Student: Which surface of this lipocalin-like domain-containing protein from Flavobacteriaceae does the nanobody cover?

Target: MKKLLYVLVIISLWTASNCSKIPENNDPIIGIWSKEEQNEKNSKLRQEWIFNDAYLGRHHQYQDNQKIVQTDFKWSQEEGVYTLTYPGTEMLNDKVRMQTAIDIEMLEDLQGNLFALRDSLWLCCD

Starting nanobody: EVQLQASGGGFVQPGGSLRLSCAASGSTSNIQLLGWFRQAPGKEREFVSAIVLLFSDRSYYADSVKGRFTISRDNSKNTVYLQMNSLRAEDTATYYCAPVSKALFPNNYDYWGQGTQVTVSS

The predicted pose of the binder on its target:
């Protein structure tokens, strides 16, 4: 009885994640992207953007490996330009393009400055 | 604005070694990824290697140079190095250093400088 219940729960969670009314989103931007900086006091600053298949995402900021900011964002894509918005915050929108050169996947702003690099160290779901 | 100067090229026999230097002056705060590129006569400029300039230990290599070339940095001298070992005739090219993002947008980066010539020949 309990084993069958666990199997049914697992299958339901699996089918719920894969059976959305929203059209399938396989945009190449989905995944984790990071940016590293060092401030004037030599603190390590790292930002993450985690894009999901529901046109939403999570943004993290770390200082010296300690998470200090966590917020949600929405994203959309039109003509190869991605727009990130941060509802409920004072963060400005970001506009980026995805660029790939020889195993280096990058997000760049519209001026060609590096915005973030894909973080391929951990692939949870495949 | 940053100024990047590549140097250290020369003539070498196949199997030989050279070390290239890319010296940076000016502000480097907007350069997260610095790359080496090369262009042989009659060919398109191609990526060779890149290194993250900040505290990450990430380096990237084109397949054609993996295991033979090593990129490194010396932050005290604002200099990035490309150690080239086991050189082959197909490595003959003019070598340039540039920010990777600007190097991927040719229309926005029309300033490659003179580069440094590497010639591998018997």
């Amino acid at each position: 009885m309990k084993k069958l219940l666990y199997v049914l729960v697992i299958i339901s969670l699996w089918t719920a994640s894969n059976c959305s009314k929203i059209p399938e989103n396989n945009d190449p931007i989905i995944g984790i992207w990071s940016k590293e900086e060092q401030n004037e006091k030599n603190s390590k600053l790292r930002q993450e953007w985690i894009f999901n298949d529901a046109y939403l995402g999570r943004h993290h900021q770390y200082q010296d490996n300690q998470k200090i900011v966590q917020t949600d964002f929405k994203w959309s894509q039109e003509e190869g330009v991605y727009t990130l918005t941060y509802p409920g915050t004072e963060m400005l929108n970001d506009k980026v393009r995805m660029q790939t050169a020889i195993d280096i996947e990058m997000l760049e702003d519209l001026q060609g400055n590096l915005f973030a690099l894909r973080d391929s160290l951990w692939l949870c779901c495949d | 604005e940053v100024q990047l100067q590549a140097s250290g090229g020369g003539f070498v026999q196949p199997g030989g070694s050279l070390r290239l230097s890319c010296a940076a002056s000016g502000s480097t705060s907007n350069i997260q990824l610095l790359g080496w590129f090369r262009q042989a006569p009659g060919k398109e400029r191609e990526f060779v290697s890149a290194i993250v300039l900040l505290f990450s230990d990430r380096s990237y290599y084109a397949d054609s140079v993996k295991g033979r070339f090593t990129i490194s940095r010396d932050n005290s001298k604002n200099t990035v190095y490309l150690q080239m070992n086991s050189l082959r005739a197909e490595d003959t090219a003019t070598y340039y250093c540039a920010p990777v993002s600007k190097a991927l947008f040719p229309n926005n980066y029309d300033y490659w400088g003179q580069g440094t010539q590497v010639t591998v020949s018997s």

Tutor: Mostly strands and adjoining loops, with a polar stretch around target Glu36 and a more hydrophobic patch around target Ile104 and Leu114. Numbering is sequential along each chain, not an antibody scheme. All structures and binding outcomes here are computed, not measured.

Student: Taking the starting nanobody as the template, are p.Leu33Arg and p.Phe55Trp together likely to strengthen binding?

Tutor: No, they probably weaken it. In the template, Leu33 in CDR1 rests against target Ile104, and Phe55 in CDR2 against target Glu36, Gln38 and Lys44. The variant cannot be placed reliably, so its contacts are unknown and neither substitution can be singled out.

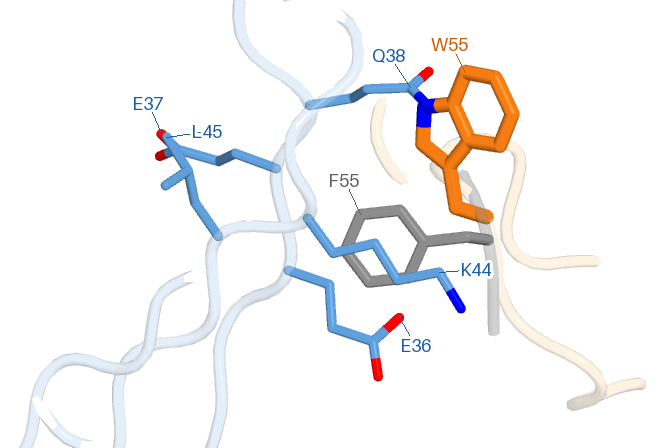
Close-up of p.Phe55Trp laid onto the template's pose near target Glu36, Gln38 and Lys44, with the old side chain gray, the new one orange and target residues blue. Only one of the repeated predictions is pictured each time, with dashes for its possible hydrogen bonds; the discussion ignores those that don't recur across predictions.

Student: I need a binder at least as good as the template. Does p.Ser101Thr in CDR3 clear that bar?

Tutor: Yes, it is predicted to match it. Serine touches target Glu108 and Leu114 and hydrogen-bonds to the Gly112 backbone. Threonine lacks that bond and meets target Glu108 and Asn113, apparently an even trade. Serine stays.

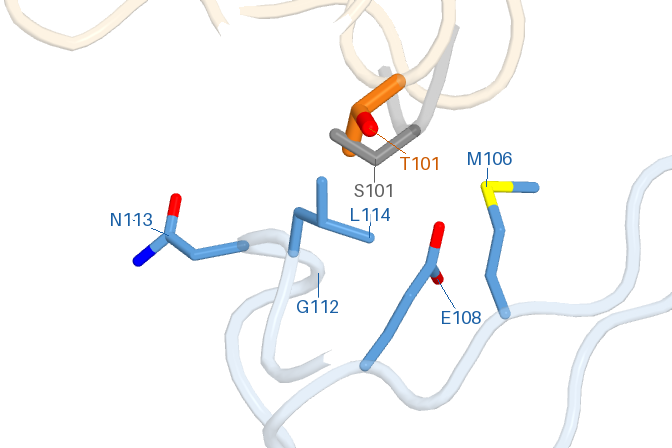
Close-up of p.Ser101Thr with target Glu108, Gly112, Asn113 and Leu114.

Student: What's the likely effect of p.Leu54Gly in CDR2?

Tutor: Likely a gain in binding, so it enters the template. Leucine lies against target Glu36 and Glu37, whereas glycine only grazes Glu36 and Gln38. Removing a greasy side chain from beside acidic groups may help, as may a more flexible loop.

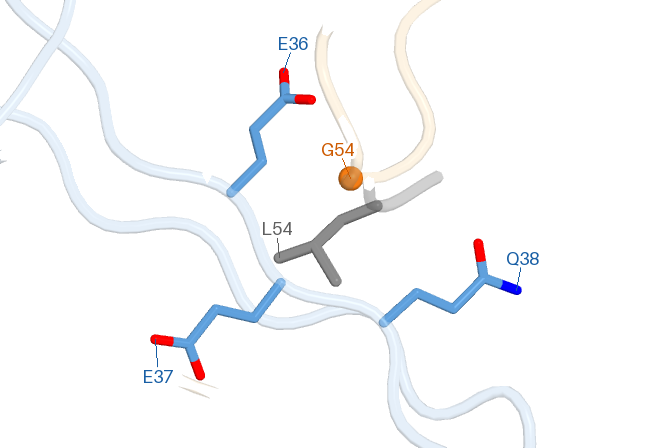
Close-up of p.Leu54Gly with target Glu36, Glu37 and Gln38.

Student: Is p.Phe55Tyr likely to strengthen binding?

Tutor: No, it is probably neutral. Phe55 now contacts target Glu36, Gln38, Lys44 and Arg46, and its backbone hydrogen-bonds to Glu36. Tyrosine loses that bond and Gln38, but its similar ring keeps the rest. The template retains phenylalanine.

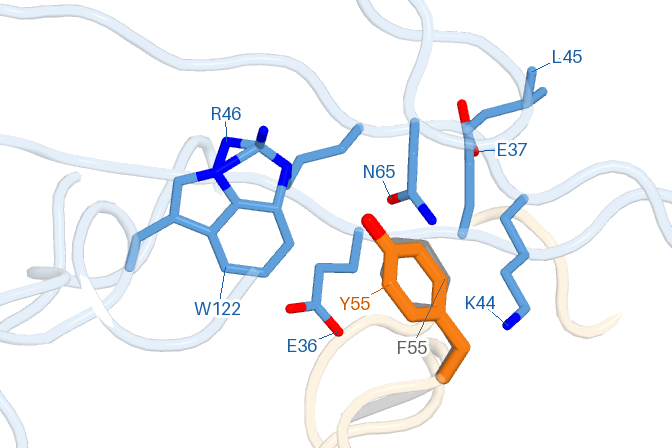
Close-up of p.Phe55Tyr with target Glu36, Lys44 and Arg46.

Student: Does p.Ile31Tyr in CDR1 at least equal the template?

Tutor: Yes, it is predicted to surpass it and is carried forward. Isoleucine has no consistent partner, while tyrosine reaches target Lys35, Glu36, Leu114, Ala116 and Leu117. The broad ring plausibly bridges the polar stretch and the hydrophobic patch.

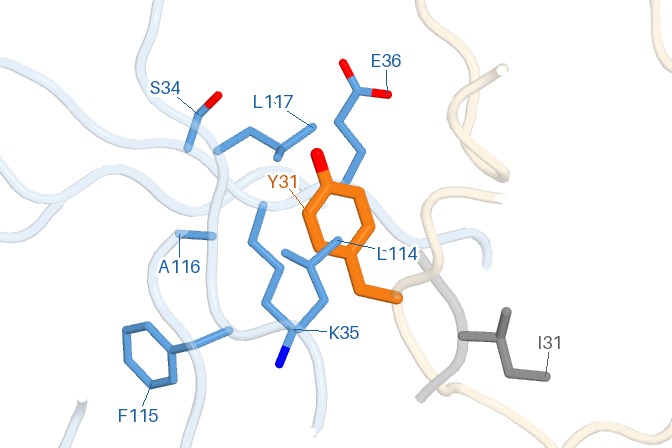
Close-up of p.Ile31Tyr with target Lys35, Glu36, Leu114, Ala116 and Leu117.

Student: What should I expect from p.Phe55Met?

Tutor: Likely a loss in binding. Phenylalanine bonds through its backbone to target Glu36 and lies against Glu36, Glu37, Lys44 and Leu45; methionine meets only Glu37 and Gln38. The pose shifts, and although binder Leu33 gains target Met106, binder Ser56 loses its hydrogen bonds to target Glu36. The ring may be bracing this loop, and it stays.

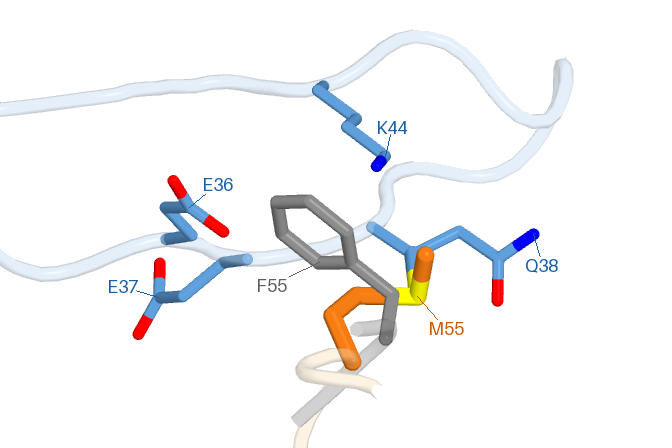
Close-up of p.Phe55Met near target Glu36, Glu37, Gln38 and Lys44, with the old binder laid onto the new pose.

Student: Is p.Leu33Val likely to improve binding?

Tutor: No, it probably weakens it, so leucine remains. The shorter valine exchanges target Ile104 for Leu117. Binder Val52 also gains target Leu117, while binder Phe55 loses target Leu45. These hydrophobic trades don't clearly explain the drop.

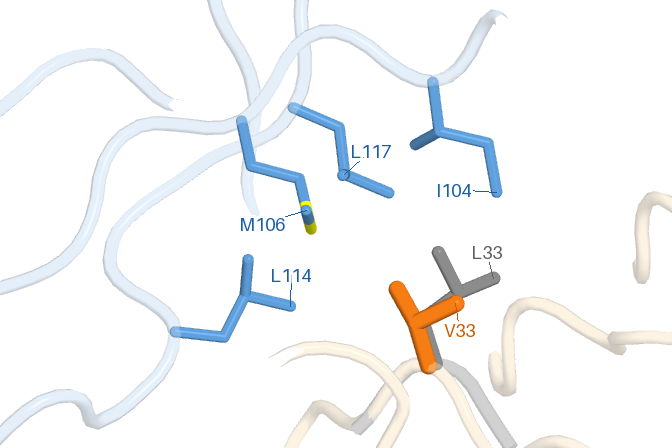
Close-up of p.Leu33Val with target Ile104 and Leu117.

Student: Does combining p.Val52Thr in CDR2 with p.Phe55Tyr meet the template's standard?

Tutor: No, it is predicted to fall short and is set aside. Valine brushes target Glu36 and Leu117, threonine only Leu117. Tyrosine keeps target Glu36 and Lys44 and swaps Glu37 and Leu45 for Gln38 and Arg46, but loses the backbone bond. It was neutral in an earlier template, so the cause is unclear.

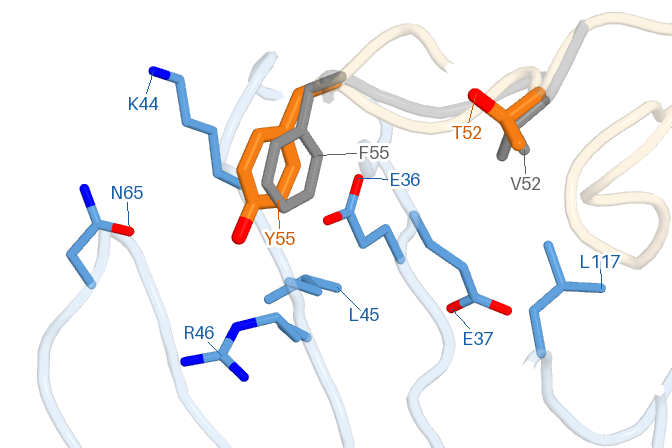
Close-up of p.Phe55Tyr and p.Val52Thr with target Glu36, Lys44, Arg46 and Leu117.

Student: What's the likely effect of p.Leu53Pro in CDR2 with p.Ser101Asn?

Tutor: A predicted gain in binding, and both join the template. Leucine skims target Glu36; proline also skims Leu114 and Leu117 and may stiffen the loop. Ser101 here touches only target Glu108, whereas asparagine adds Met106 and hydrogen-bonds to Glu108 and the Gly112 backbone, a natural role for an amide. Binder Tyr31 gains target Phe115 and a bond to the Ser34 backbone, and binder Val52 settles against target Leu117. The credit can't be divided between the substitutions.

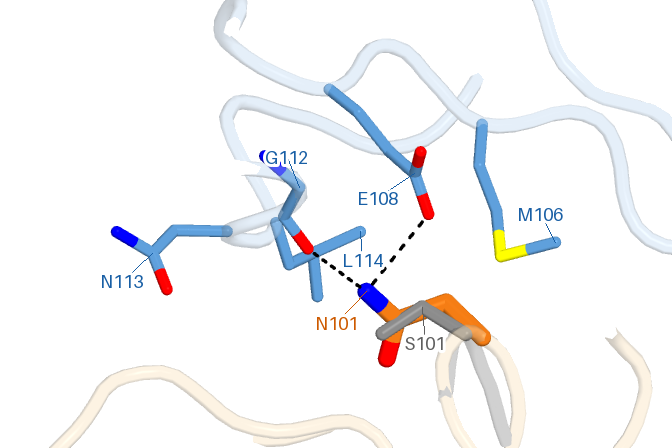
Close-up of p.Ser101Asn with target Met106, Glu108 and Gly112.

Student: Are p.Ser56Tyr in CDR2 and p.Asn101Met likely to strengthen binding?

Tutor: No, they probably weaken it, and neither is kept. Ser56 hydrogen-bonds to target Glu36 through backbone and side chain, while tyrosine merely grazes it. Methionine keeps target Met106 and Glu108 and adds Leu114, but cannot make the amide's bonds. Binder Asn75 also loses its bond to target Gln38. Lost polar pairing is a plausible cost at either site.

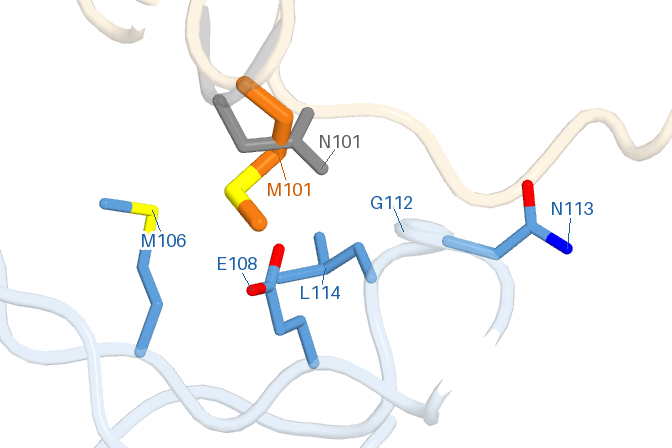
Close-up of p.Asn101Met with target Met106, Glu108, Gly112 and Leu114.

Student: Does p.Tyr31Met with p.Phe55Met hold up against the template?

Tutor: No, it is predicted to fall far short, so both rings stay. Tyrosine bonds to the target's Ser34 backbone and covers Lys35, Leu114, Phe115 and Ala116; methionine keeps only Lys35. Met55 gives up phenylalanine's backbone bond and its hold on target Glu36, Glu37 and Lys44, just brushing Glu36. The pose moves, and binder Ser56 loses its bonds to that glutamate. Flexible chains seem poor replacements for these flat surfaces.

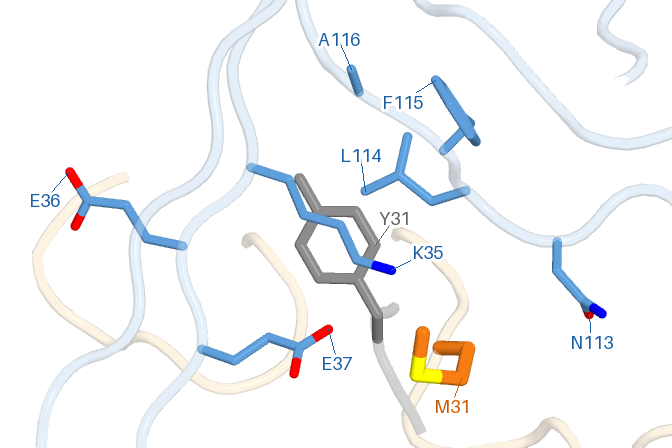
Close-up of p.Tyr31Met with target Lys35, Leu114, Phe115 and Ala116.

Student: What's the likely effect of p.Leu33Val with p.Val52Thr?

Tutor: Likely a gain in binding, and the template takes both. Position 33 again moves from target Ile104 to Leu117, threonine preserves valine's contact with Leu117, and binder Pro53 sits more firmly on target Leu114. Each substitution appeared in a poorer variant earlier, so the benefit may depend on their pairing or on the intervening Pro53 and Asn101.

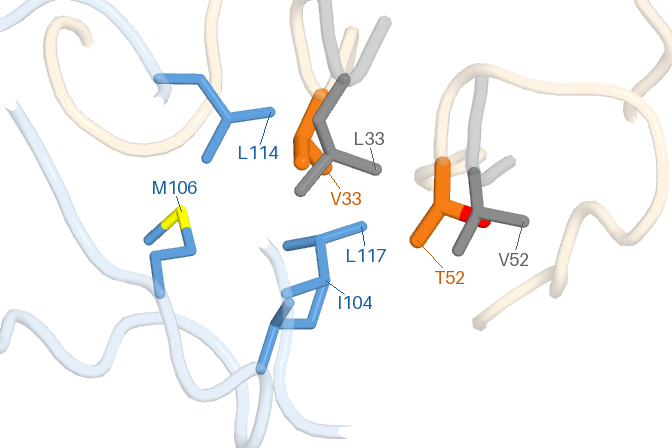
Close-up of p.Leu33Val and p.Val52Thr with target Ile104, Leu114 and Leu117.

Student: Is p.Phe55Met likely to strengthen binding in this template?

Tutor: No, it probably weakens it. Methionine retains phenylalanine's backbone bond and contact with target Glu36 but loses Glu37 and Lys44. Binder Ser56 also loses its side-chain bond to target Glu36. The backbone bond alone appears insufficient, and Phe55 stays.

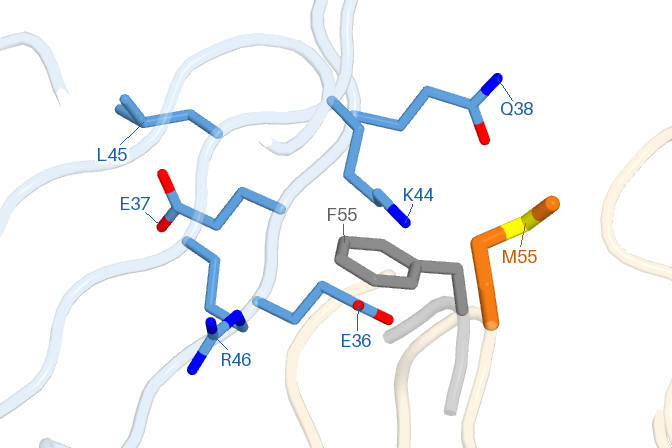
Close-up of p.Phe55Met with target Glu36, Glu37 and Lys44.

Student: Does p.Phe55Lys reach the template's level?

Tutor: No, it is predicted to fall short and is dropped. A positive charge might seem suited to the target's glutamates, but lysine, though keeping the backbone bond, trades contact with Glu36, Glu37 and Lys44 for Gln38. Binder Pro53 also slips off target Leu114. Shape seems to matter more here than charge.

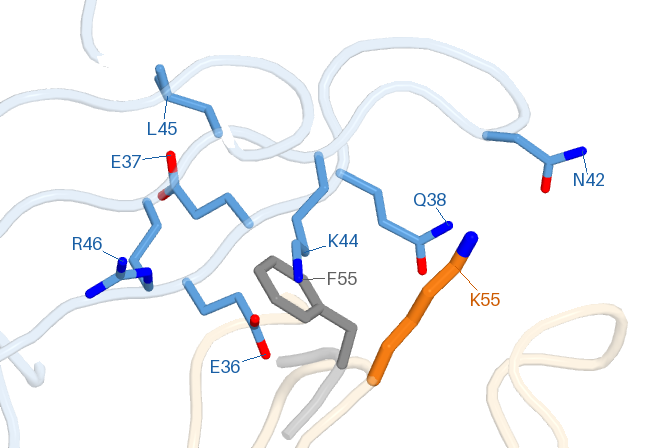
Close-up of p.Phe55Lys with target Glu36, Glu37, Gln38 and Lys44.

Student: What's the likely effect of p.Tyr31Ser with p.Phe55Lys?

Tutor: Likely a large loss in binding, so neither is adopted. Serine only skims target Lys35 and Leu114, losing Phe115, Ala116 and the Ser34 bond. Lysine keeps just the backbone bond to target Glu36. The drop exceeds that for lysine alone, suggesting that tyrosine's size matters and a hydroxyl is not enough.

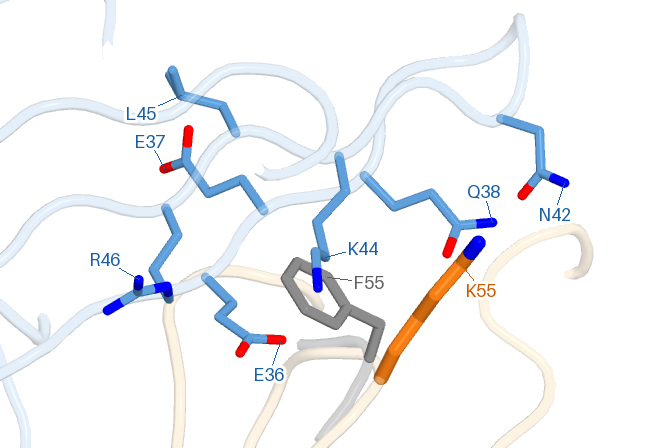
Close-up of p.Phe55Lys with target Glu36, Glu37 and Lys44.

Student: Which design is best overall?

Tutor: The one carrying p.Ile31Tyr, p.Leu33Val, p.Val52Thr, p.Leu53Pro, p.Leu54Gly and p.Ser101Asn. It has a confidently modelled interface and is predicted to bind far better than the starting nanobody.

Final nanobody: EVQLQASGGGFVQPGGSLRLSCAASGSTSNYQVLGWFRQAPGKEREFVSAITPGFSDRSYYADSVKGRFTISRDNSKNTVYLQMNSLRAEDTATYYCAPVNKALFPNNYDYWGQGTQVTVSS

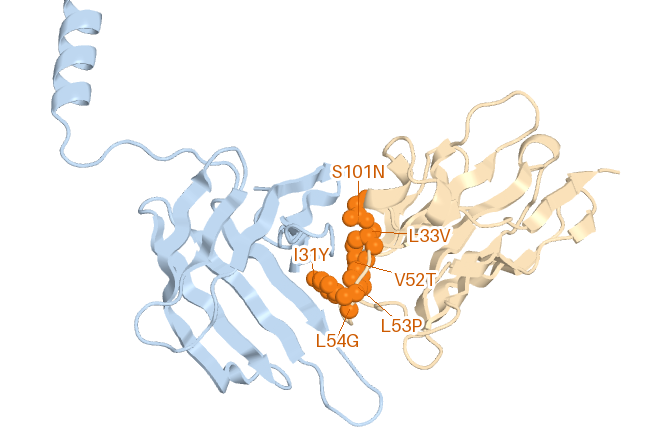
The whole final complex, target pale blue and binder pale orange, with side chains that differ from the start as orange spheres.

Student: So what does this target want from a binder?

Tutor: The predictions favor aromatic rings at binder positions 31 and 55: tyrosine spanning target Lys35 and Leu114 to Ala116, and phenylalanine against target Glu36, Glu37 and Lys44. They also favor glycine at 54 and, on evidence from paired substitutions, small hydrogen-bonding side chains: Ser56 for target Glu36, and Asn101 for target Glu108 and Gly112. Compact binder residues Val33, Thr52 and Pro53 suit the patch around target Leu117 in combination, though valine alone fares worse in an earlier template. The predictions argue against replacing either ring with a flexible or small side chain, or giving up the hydrogen bonds at 56 and 101 together for bulk.